The target is a protein from Erwiniaceae that contains a cyanophage baseplate Pam3 plug gp18 domain. Its binding site is a patch of β-strands and the loops around them, and the binder is a 79-residue miniprotein.

Target sequence: MTITEIPLTPDNQLFDISINNIDYKMRIIWRESGWFLDLQNSDGADIIAGIPLVTGADLVAQYAYLQLGFGLWLFSDSSGNTAPGQYDLGYTAHLCIITEAA

Starting binder sequence: NNFYIDADMGAEAAKREAYGFLKANPASEADRGEMLYLLGMYVAASESKKLSEELKRSMRKIAAQAMMRVARRIERGNQ

Predicted structure:
């Protein structure tokens, strides 16, 4: 099992990422209620839209039927924080990819 | 038989506890798989050389807490 931190900033962002040799796009957007992630295929079409960035569980657990082959987890440096504030992303809130491949 | 994992016990103790629990307690394939996944996250965090010590401890803490919840769910299902 390998853990990789995605380096983020507290900004709306869209970037390319390769996970298990599959190319994706990730869009991260601040809305009134918090940070949200869209996972997109390499052509920019949504695979999963509107994932709230919160701590405590695998962000894609309910999408196991898609067989993505990776987990997404948000960790906070501050105990008890369930959702990052607008300026926490990439500072005290860390988005991590968890892969099963050795 | 009180299942217990915390962030500070270390990977080898966490493995013994989780494998011992799964051997002693019948579980669905889904619950067994979830326990083993969380154990894997605990161990990978413990062995990482790239991640900060603060992040690694946060990962171990979250994994340990999640394993405790899975263990309680398995125990309730066997009552």
């Amino acid at each position: 099992m390998t853990i990789t931190e995605i380096p983020l900033t507290p900004d709306n962002q869209l970037f390319d990422i390769s996970i298990n040799n599959i190319d994706y796009k990730m869009r991260i957007i601040w809305r009134e209620s918090g940070w949200f992630l869209d996972l997109q295929n390499s052509d920019g079409a949504d695979i999963i839209a509107g994932i709230p960035l919160v701590t405590g569980a695998d962000l894609v657990a309910q999408y196991a039927y898609l067989q993505l082959g990776f987990g997404l987890w948000l960790f906070s440096d501050s105990s008890g924080n369930t959702a990052p504030g607008q300026y926490d992303l990439g500072y005290t809130a860390h988005l991590c990819i968890i892969t099963e491949a050795a | 038989n009180n299942f217990y994992i915390d962030a500070d016990m270390g990977a080898e103790a966490a493995k013994r506890e989780a494998y011992g629990f799964l051997k002693a307690n019948p579980a669905s394939e889904a619950d067994r798989g979830e326990m083993l996944y969380l154990l894997g996250m605990y161990v990978a965090a413990s062995e990482s050389k790239k991640l900060s010590e603060e992040l690694k401890r946060s990962m171990r803490k979250i994994a340990a807490q999640a394993m405790m919840r899975v263990a309680r769910r398995i125990e309730r299902g066997n009552q």

The target's strands contribute I3, E5, G71, W73, F75, S76, H94, C96 and I98 to the site, and its loops add M1, G56, D58, D77, S78, S79 and E100. All structures and effects on binding described here are computed rather than measured. Each design is made from, and compared with, the template: the best design so far, initially the starting binder.

## Design 1: Y37M

Problem: Binder Y37 sits in helix 2. What happens when it becomes methionine?

Solution: With Y37M, predicted affinity decreases. The tyrosine rests against target M1, W73 and I98 and also hydrogen-bonds to W73, while the variant cannot be placed reliably. Methionine is hydrophobic but lacks the ring and hydroxyl, which probably accounts for the loss.

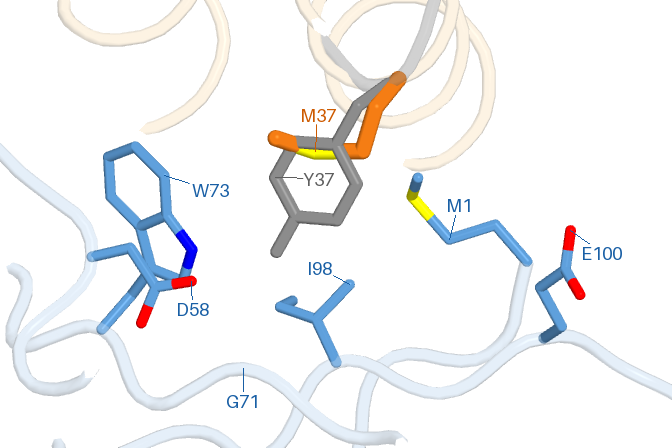
Y37M, with the old side chain in gray, the new one in orange, and target residues including M1, W73 and I98 in blue. Dashes in these pictures mark polar contacts in a single prediction; the discussion ignores those that don't recur across predictions.

## Design 2: L55N

Problem: How does asparagine compare with leucine at binder position 55, in helix 3?

Solution: L55N is strongly disfavored by the calculation. Leucine contacts target F75, H94 and C96; with asparagine, the binding geometry is uncertain. The two are similar in size, but a polar amide is likely a poor match for this largely nonpolar patch.

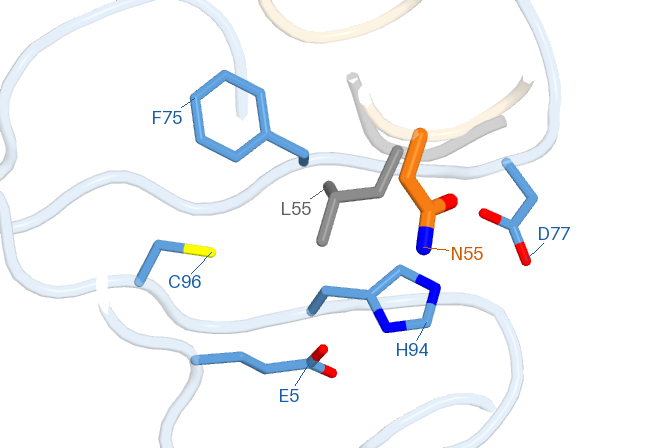
L55N, laid onto the template's pose, near target F75, H94 and C96.

## Design 3: A30S

Problem: A30S adds a hydroxyl to the binder's helix 2. What is the effect?

Solution: A30S leaves predicted affinity about the same. Neither alanine nor serine makes a persistent contact with the target, so the interface presumably has little to gain or lose. The template keeps A30.

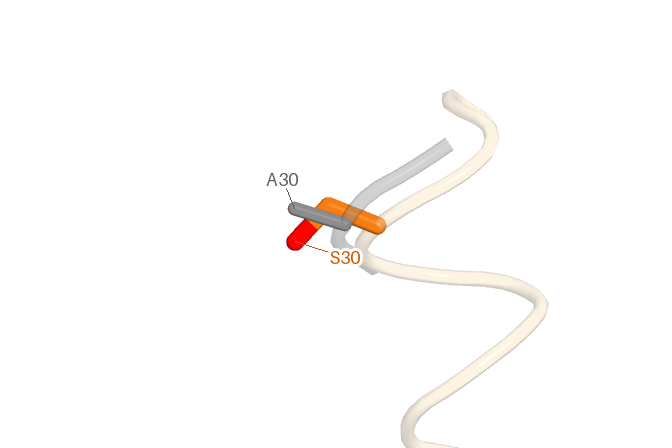
A30S, with no target residue close enough to be drawn.

## Design 4: Y37Q

Problem: What follows if glutamine replaces binder Y37?

Solution: The Y37Q design is expected to be a weaker binder. No dependable arrangement on the target emerges. Glutamine can form hydrogen bonds, but it probably cannot replace the broad ring that tyrosine lays against target M1, W73 and I98.

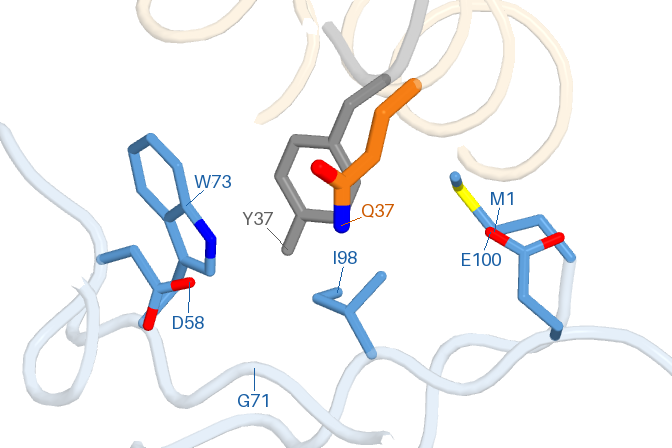
Y37Q among target residues including M1, W73 and I98.

## Design 5: A44L

Problem: Binder A44 lies in helix 2. How does the larger leucine fare there?

Solution: Predicted affinity is lower for A44L. Alanine sits against target M1 and I3, whereas the leucine variant has no well-defined placement. A likely explanation is that the helix approaches the target too closely here to accommodate leucine comfortably.

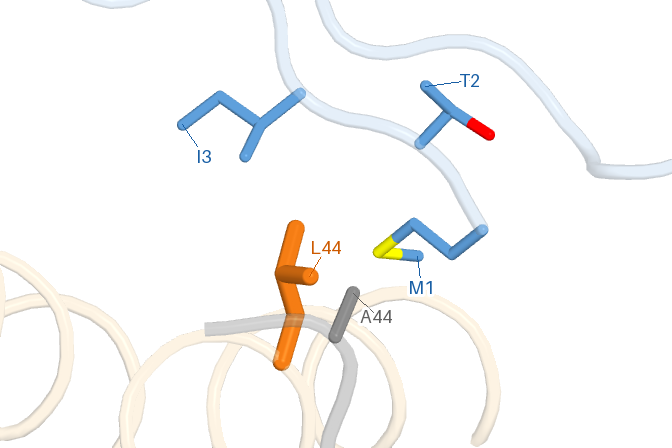
A44L beside target M1, T2 and I3.

## Design 6: Y4H

Problem: Y4H exchanges one aromatic ring for another in a binder loop. How does the design compare?

Solution: The calculation is essentially indifferent to Y4H. Neither ring engages the target consistently, which suggests that this position lies outside the interface. Y4 stays in the template.

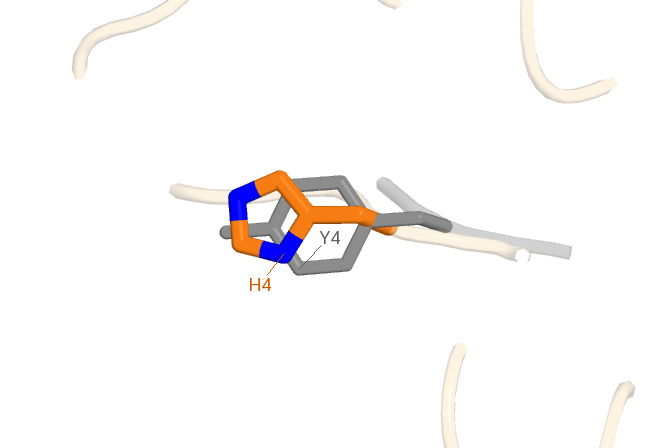
Y4H, with no target residue near enough to show.

## Design 7: M59Q

Problem: What does glutamine do in place of binder M59, in helix 3?

Solution: Predicted affinity decreases sharply with M59Q. Methionine lies against target I3, F75 and C96, and the variant's position on the target is unresolved. Glutamine has a similar reach, so the likely cost is putting a polar group among hydrophobic neighbors.

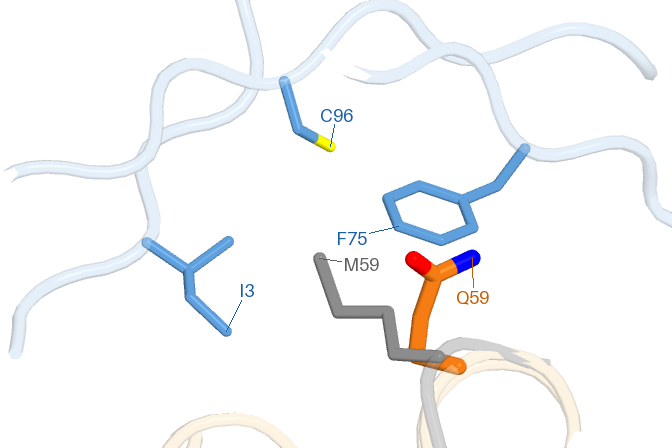
M59Q, superimposed on the template's pose, with target I3, F75 and C96.

## Design 8: K61R

Problem: K61R keeps a positive charge in the binder's helix 3 but changes the group carrying it. What is the result?

Solution: K61R is favored by the calculation. Lysine hydrogen-bonds to target S79; arginine instead rests against S79 and hydrogen-bonds to the backbone of target S76. Its longer side chain and flat guanidinium group may let it do both at once. This design becomes the template.

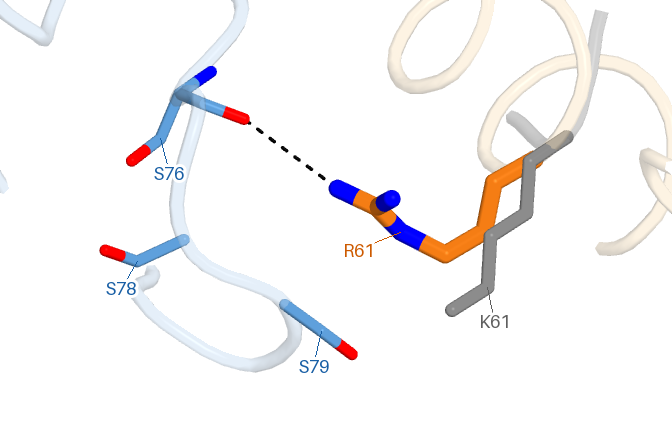
K61R next to target S76, S78 and S79.

## Design 9: Y37K

Problem: How does the new template respond to lysine at binder position 37?

Solution: Y37K lowers predicted affinity. Lysine only grazes target M1, giving up tyrosine's packing against target W73 and I98 and its hydrogen bond to W73. Together with methionine and glutamine, it suggests that a flexible chain, whatever its polarity, substitutes poorly for this ring.

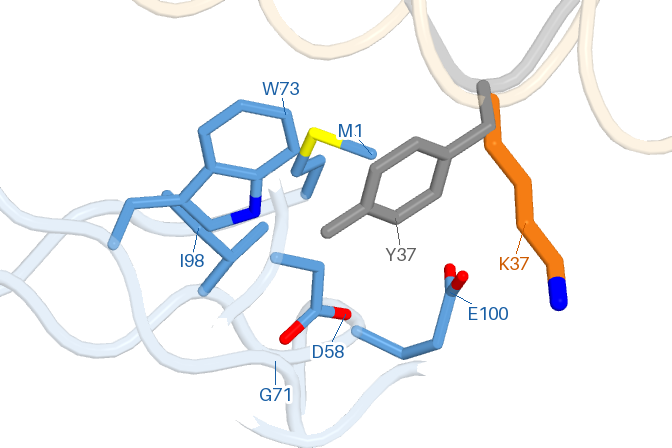
Y37K with nearby target residues, including M1, W73 and I98.

## Design 10: S58L

Problem: Binder S58 is a small polar residue in helix 3. What if it becomes leucine?

Solution: The calculation disfavors S58L. In the template, serine hydrogen-bonds to the backbone of target S76. Leucine trades that bond for packing against target F75 and S76, while binder M41 loses contact with target I98, and binder L55 with target F75 and C96. The added bulk may shift the binder enough to loosen its other contacts.

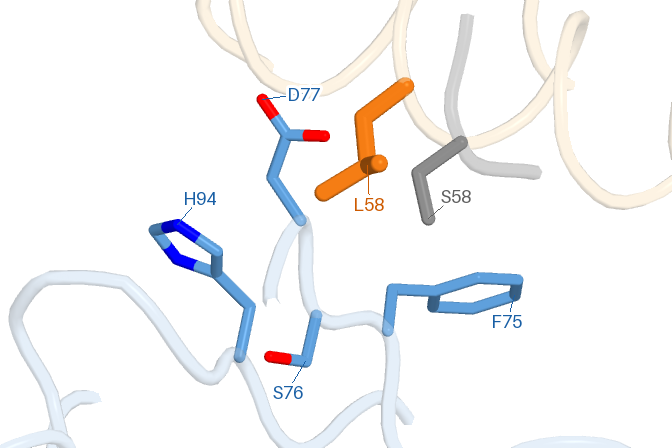
S58L alongside target F75, S76, D77 and H94.

## Design 11: R69E

Problem: R69E reverses a charge in the binder's helix 3. What does the calculation make of it?

Solution: Predicted affinity hardly changes with R69E. Arginine only brushes target G56, and glutamate makes no lasting contact, so charge seems to matter little at this edge of the interface. The template retains R69.

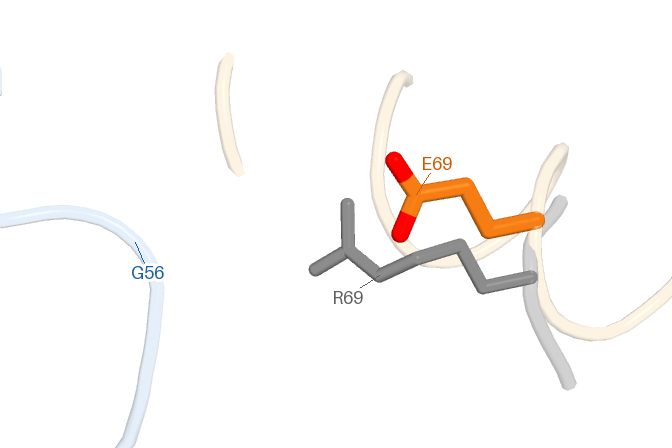
R69E shown with target G56.

## Design 12: M59I

Problem: How does branched isoleucine compare with methionine at binder position 59?

Solution: M59I is expected to make a much stronger binder. Methionine in the current template and isoleucine in the variant both touch target I3 and F75, so the contacts alone do not explain the gain. Isoleucine may keep the nonpolar character that glutamine lacks while offering a more rigid, better-fitting shape. The template now carries K61R and M59I.

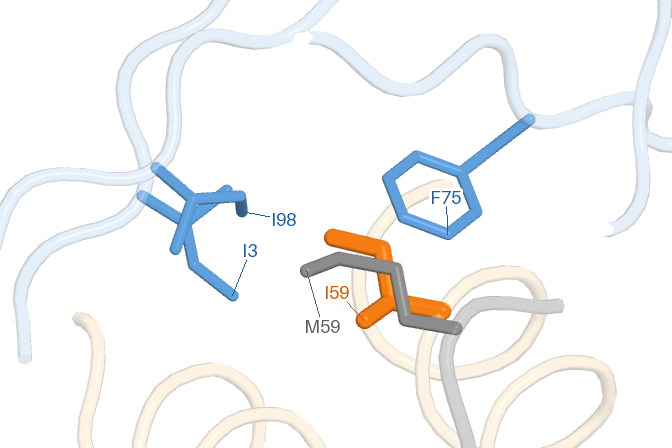
M59I near target I3, F75 and I98.

## Design 13: L55Y

Problem: What comes of putting tyrosine at binder position 55?

Solution: Predicted affinity is far lower with L55Y. The template's leucine sits among target E5, F75, H94 and C96, but the tyrosine variant yields no trustworthy complex. Its long, rigid ring is probably too large for that space.

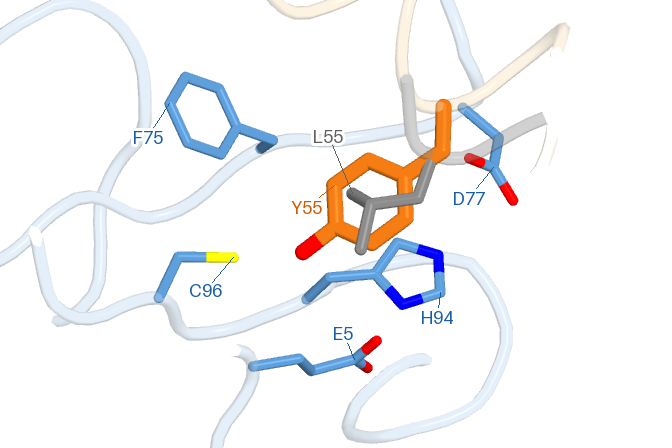
L55Y among target E5, F75, D77, H94 and C96.

## Design 14: L51W

Problem: Binder L51 lies in the loop before helix 3. How does tryptophan fare here?

Solution: The L51W design is expected to be a much weaker binder. Tryptophan keeps leucine's contact with target I3 and adds target T4, and binder R61 gains a hydrogen bond to the backbone of target S78. However, binder A44 separates from target M1, and binder L55 from target E5 and F75. The gains at the rim apparently come at the expense of more valuable packing.

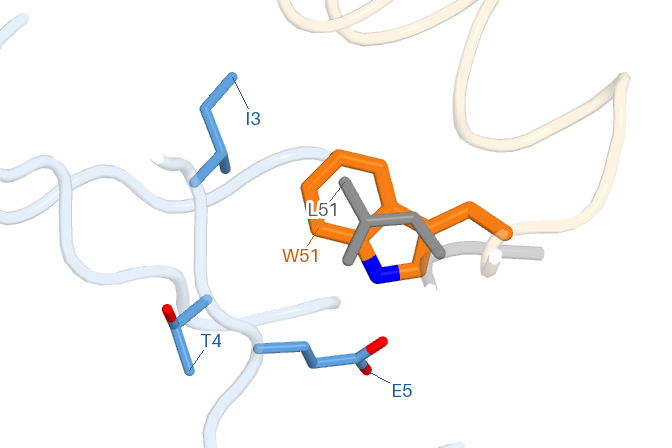
L51W beside target I3, T4 and E5.

## Design 15: R61K

Problem: With binder I59 in place, what happens if R61 returns to lysine?

Solution: R61K gives about the same predicted affinity. Lysine loses the hydrogen bond to the backbone of target S76 and only just reaches target S79, so the contacts do not account for the tie. Arginine's advantage may depend on the surrounding sequence and matter less once I59 is present. The template keeps R61.

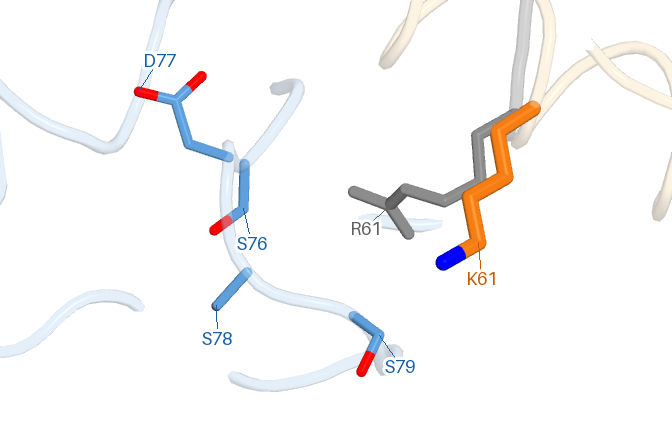
R61K with target S76, D77, S78 and S79.

## Design 16: A44L

Problem: What does A44L do in a binder that now carries I59 and R61?

Solution: Here A44L is heavily disfavored by the calculation. Leucine keeps alanine's contacts with target M1 and I3 and also reaches target T2, so no lost contact explains the result. As in design 5, crowding against the target's N-terminus is plausible: touching more residues need not mean fitting better.

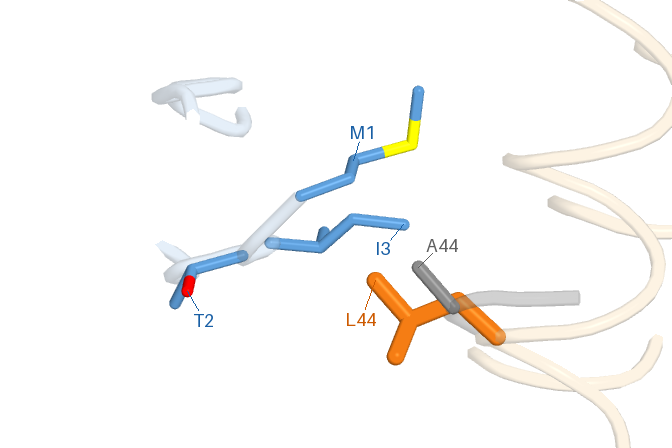
A44L next to target M1, T2 and I3.

## Design 17: L55M

Problem: How does methionine, another hydrophobic residue, compare with binder L55?

Solution: L55M causes a large decrease in predicted affinity. Methionine still touches target E5 and H94 but loses target F75 and C96. Considered alongside asparagine and tyrosine, this suggests that the position needs leucine's compact, branched shape as well as its hydrophobicity.

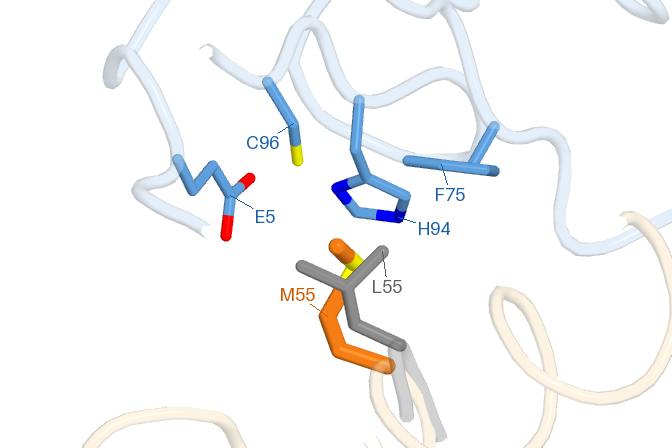
L55M near target E5, F75, H94 and C96.

## Design 18: A66N

Problem: Binder A66 sits in helix 3. What is the effect of asparagine there?

Solution: Predicted affinity increases with A66N. Alanine has no consistent partner on the target, whereas asparagine hydrogen-bonds to the backbone of target G56. Its amide appears to bridge a gap that alanine cannot span. The mutation joins the template.

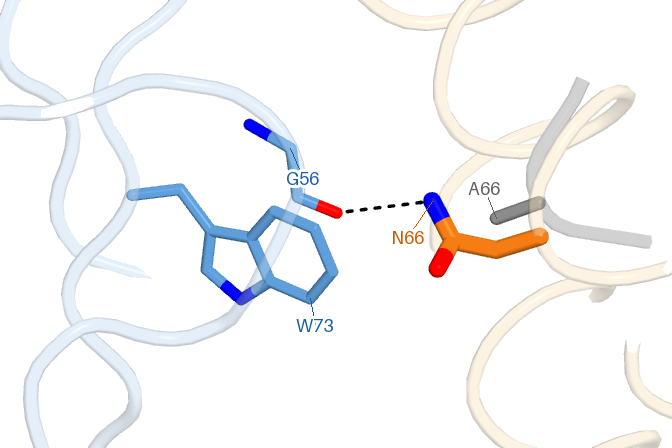
A66N with target G56 and W73.

## The final design and what the target wants

Design 18 is the best overall. It combines K61R, M59I and A66N, its interface is modelled with confidence, and its predicted affinity is far higher than that of the starting binder.

Final binder sequence: NNFYIDADMGAEAAKREAYGFLKANPASEADRGEMLYLLGMYVAASESKKLSEELKRSIRRIAAQNMMRVARRIERGNQ

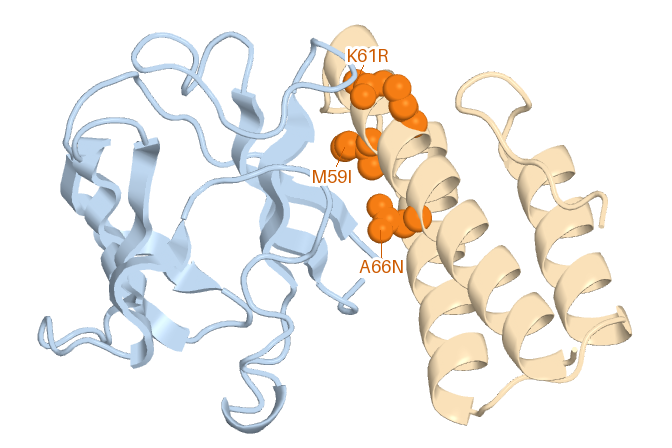
The whole final complex, with the target in pale blue, the binder in pale orange, and side chains that differ from the start as orange spheres.

The predictions favor a closely fitted hydrophobic face over target I3, W73, F75, C96 and I98. On the binder, they prefer tyrosine at 37, for both packing and hydrogen bonding, and branched nonpolar side chains in helix 3: leucine at 55 and isoleucine at 59. Binder L38, M41 and I62 complete this face, although no mutation tests them.

Around that core, the calculation favors polar side chains that reach the target's backbone: binder S58 and R61 to target S76, and binder N66 to target G56. Lysine does about as well at 61 when I59 is present, and the mutations tried at binder positions 4, 30 and 69 make little difference.

The predictions argue against polar replacements at binder positions 55 and 59, flexible chains in place of Y37 or L55, and extra bulk at 44, 51, 55 or 58, even where the larger side chain adds contacts of its own.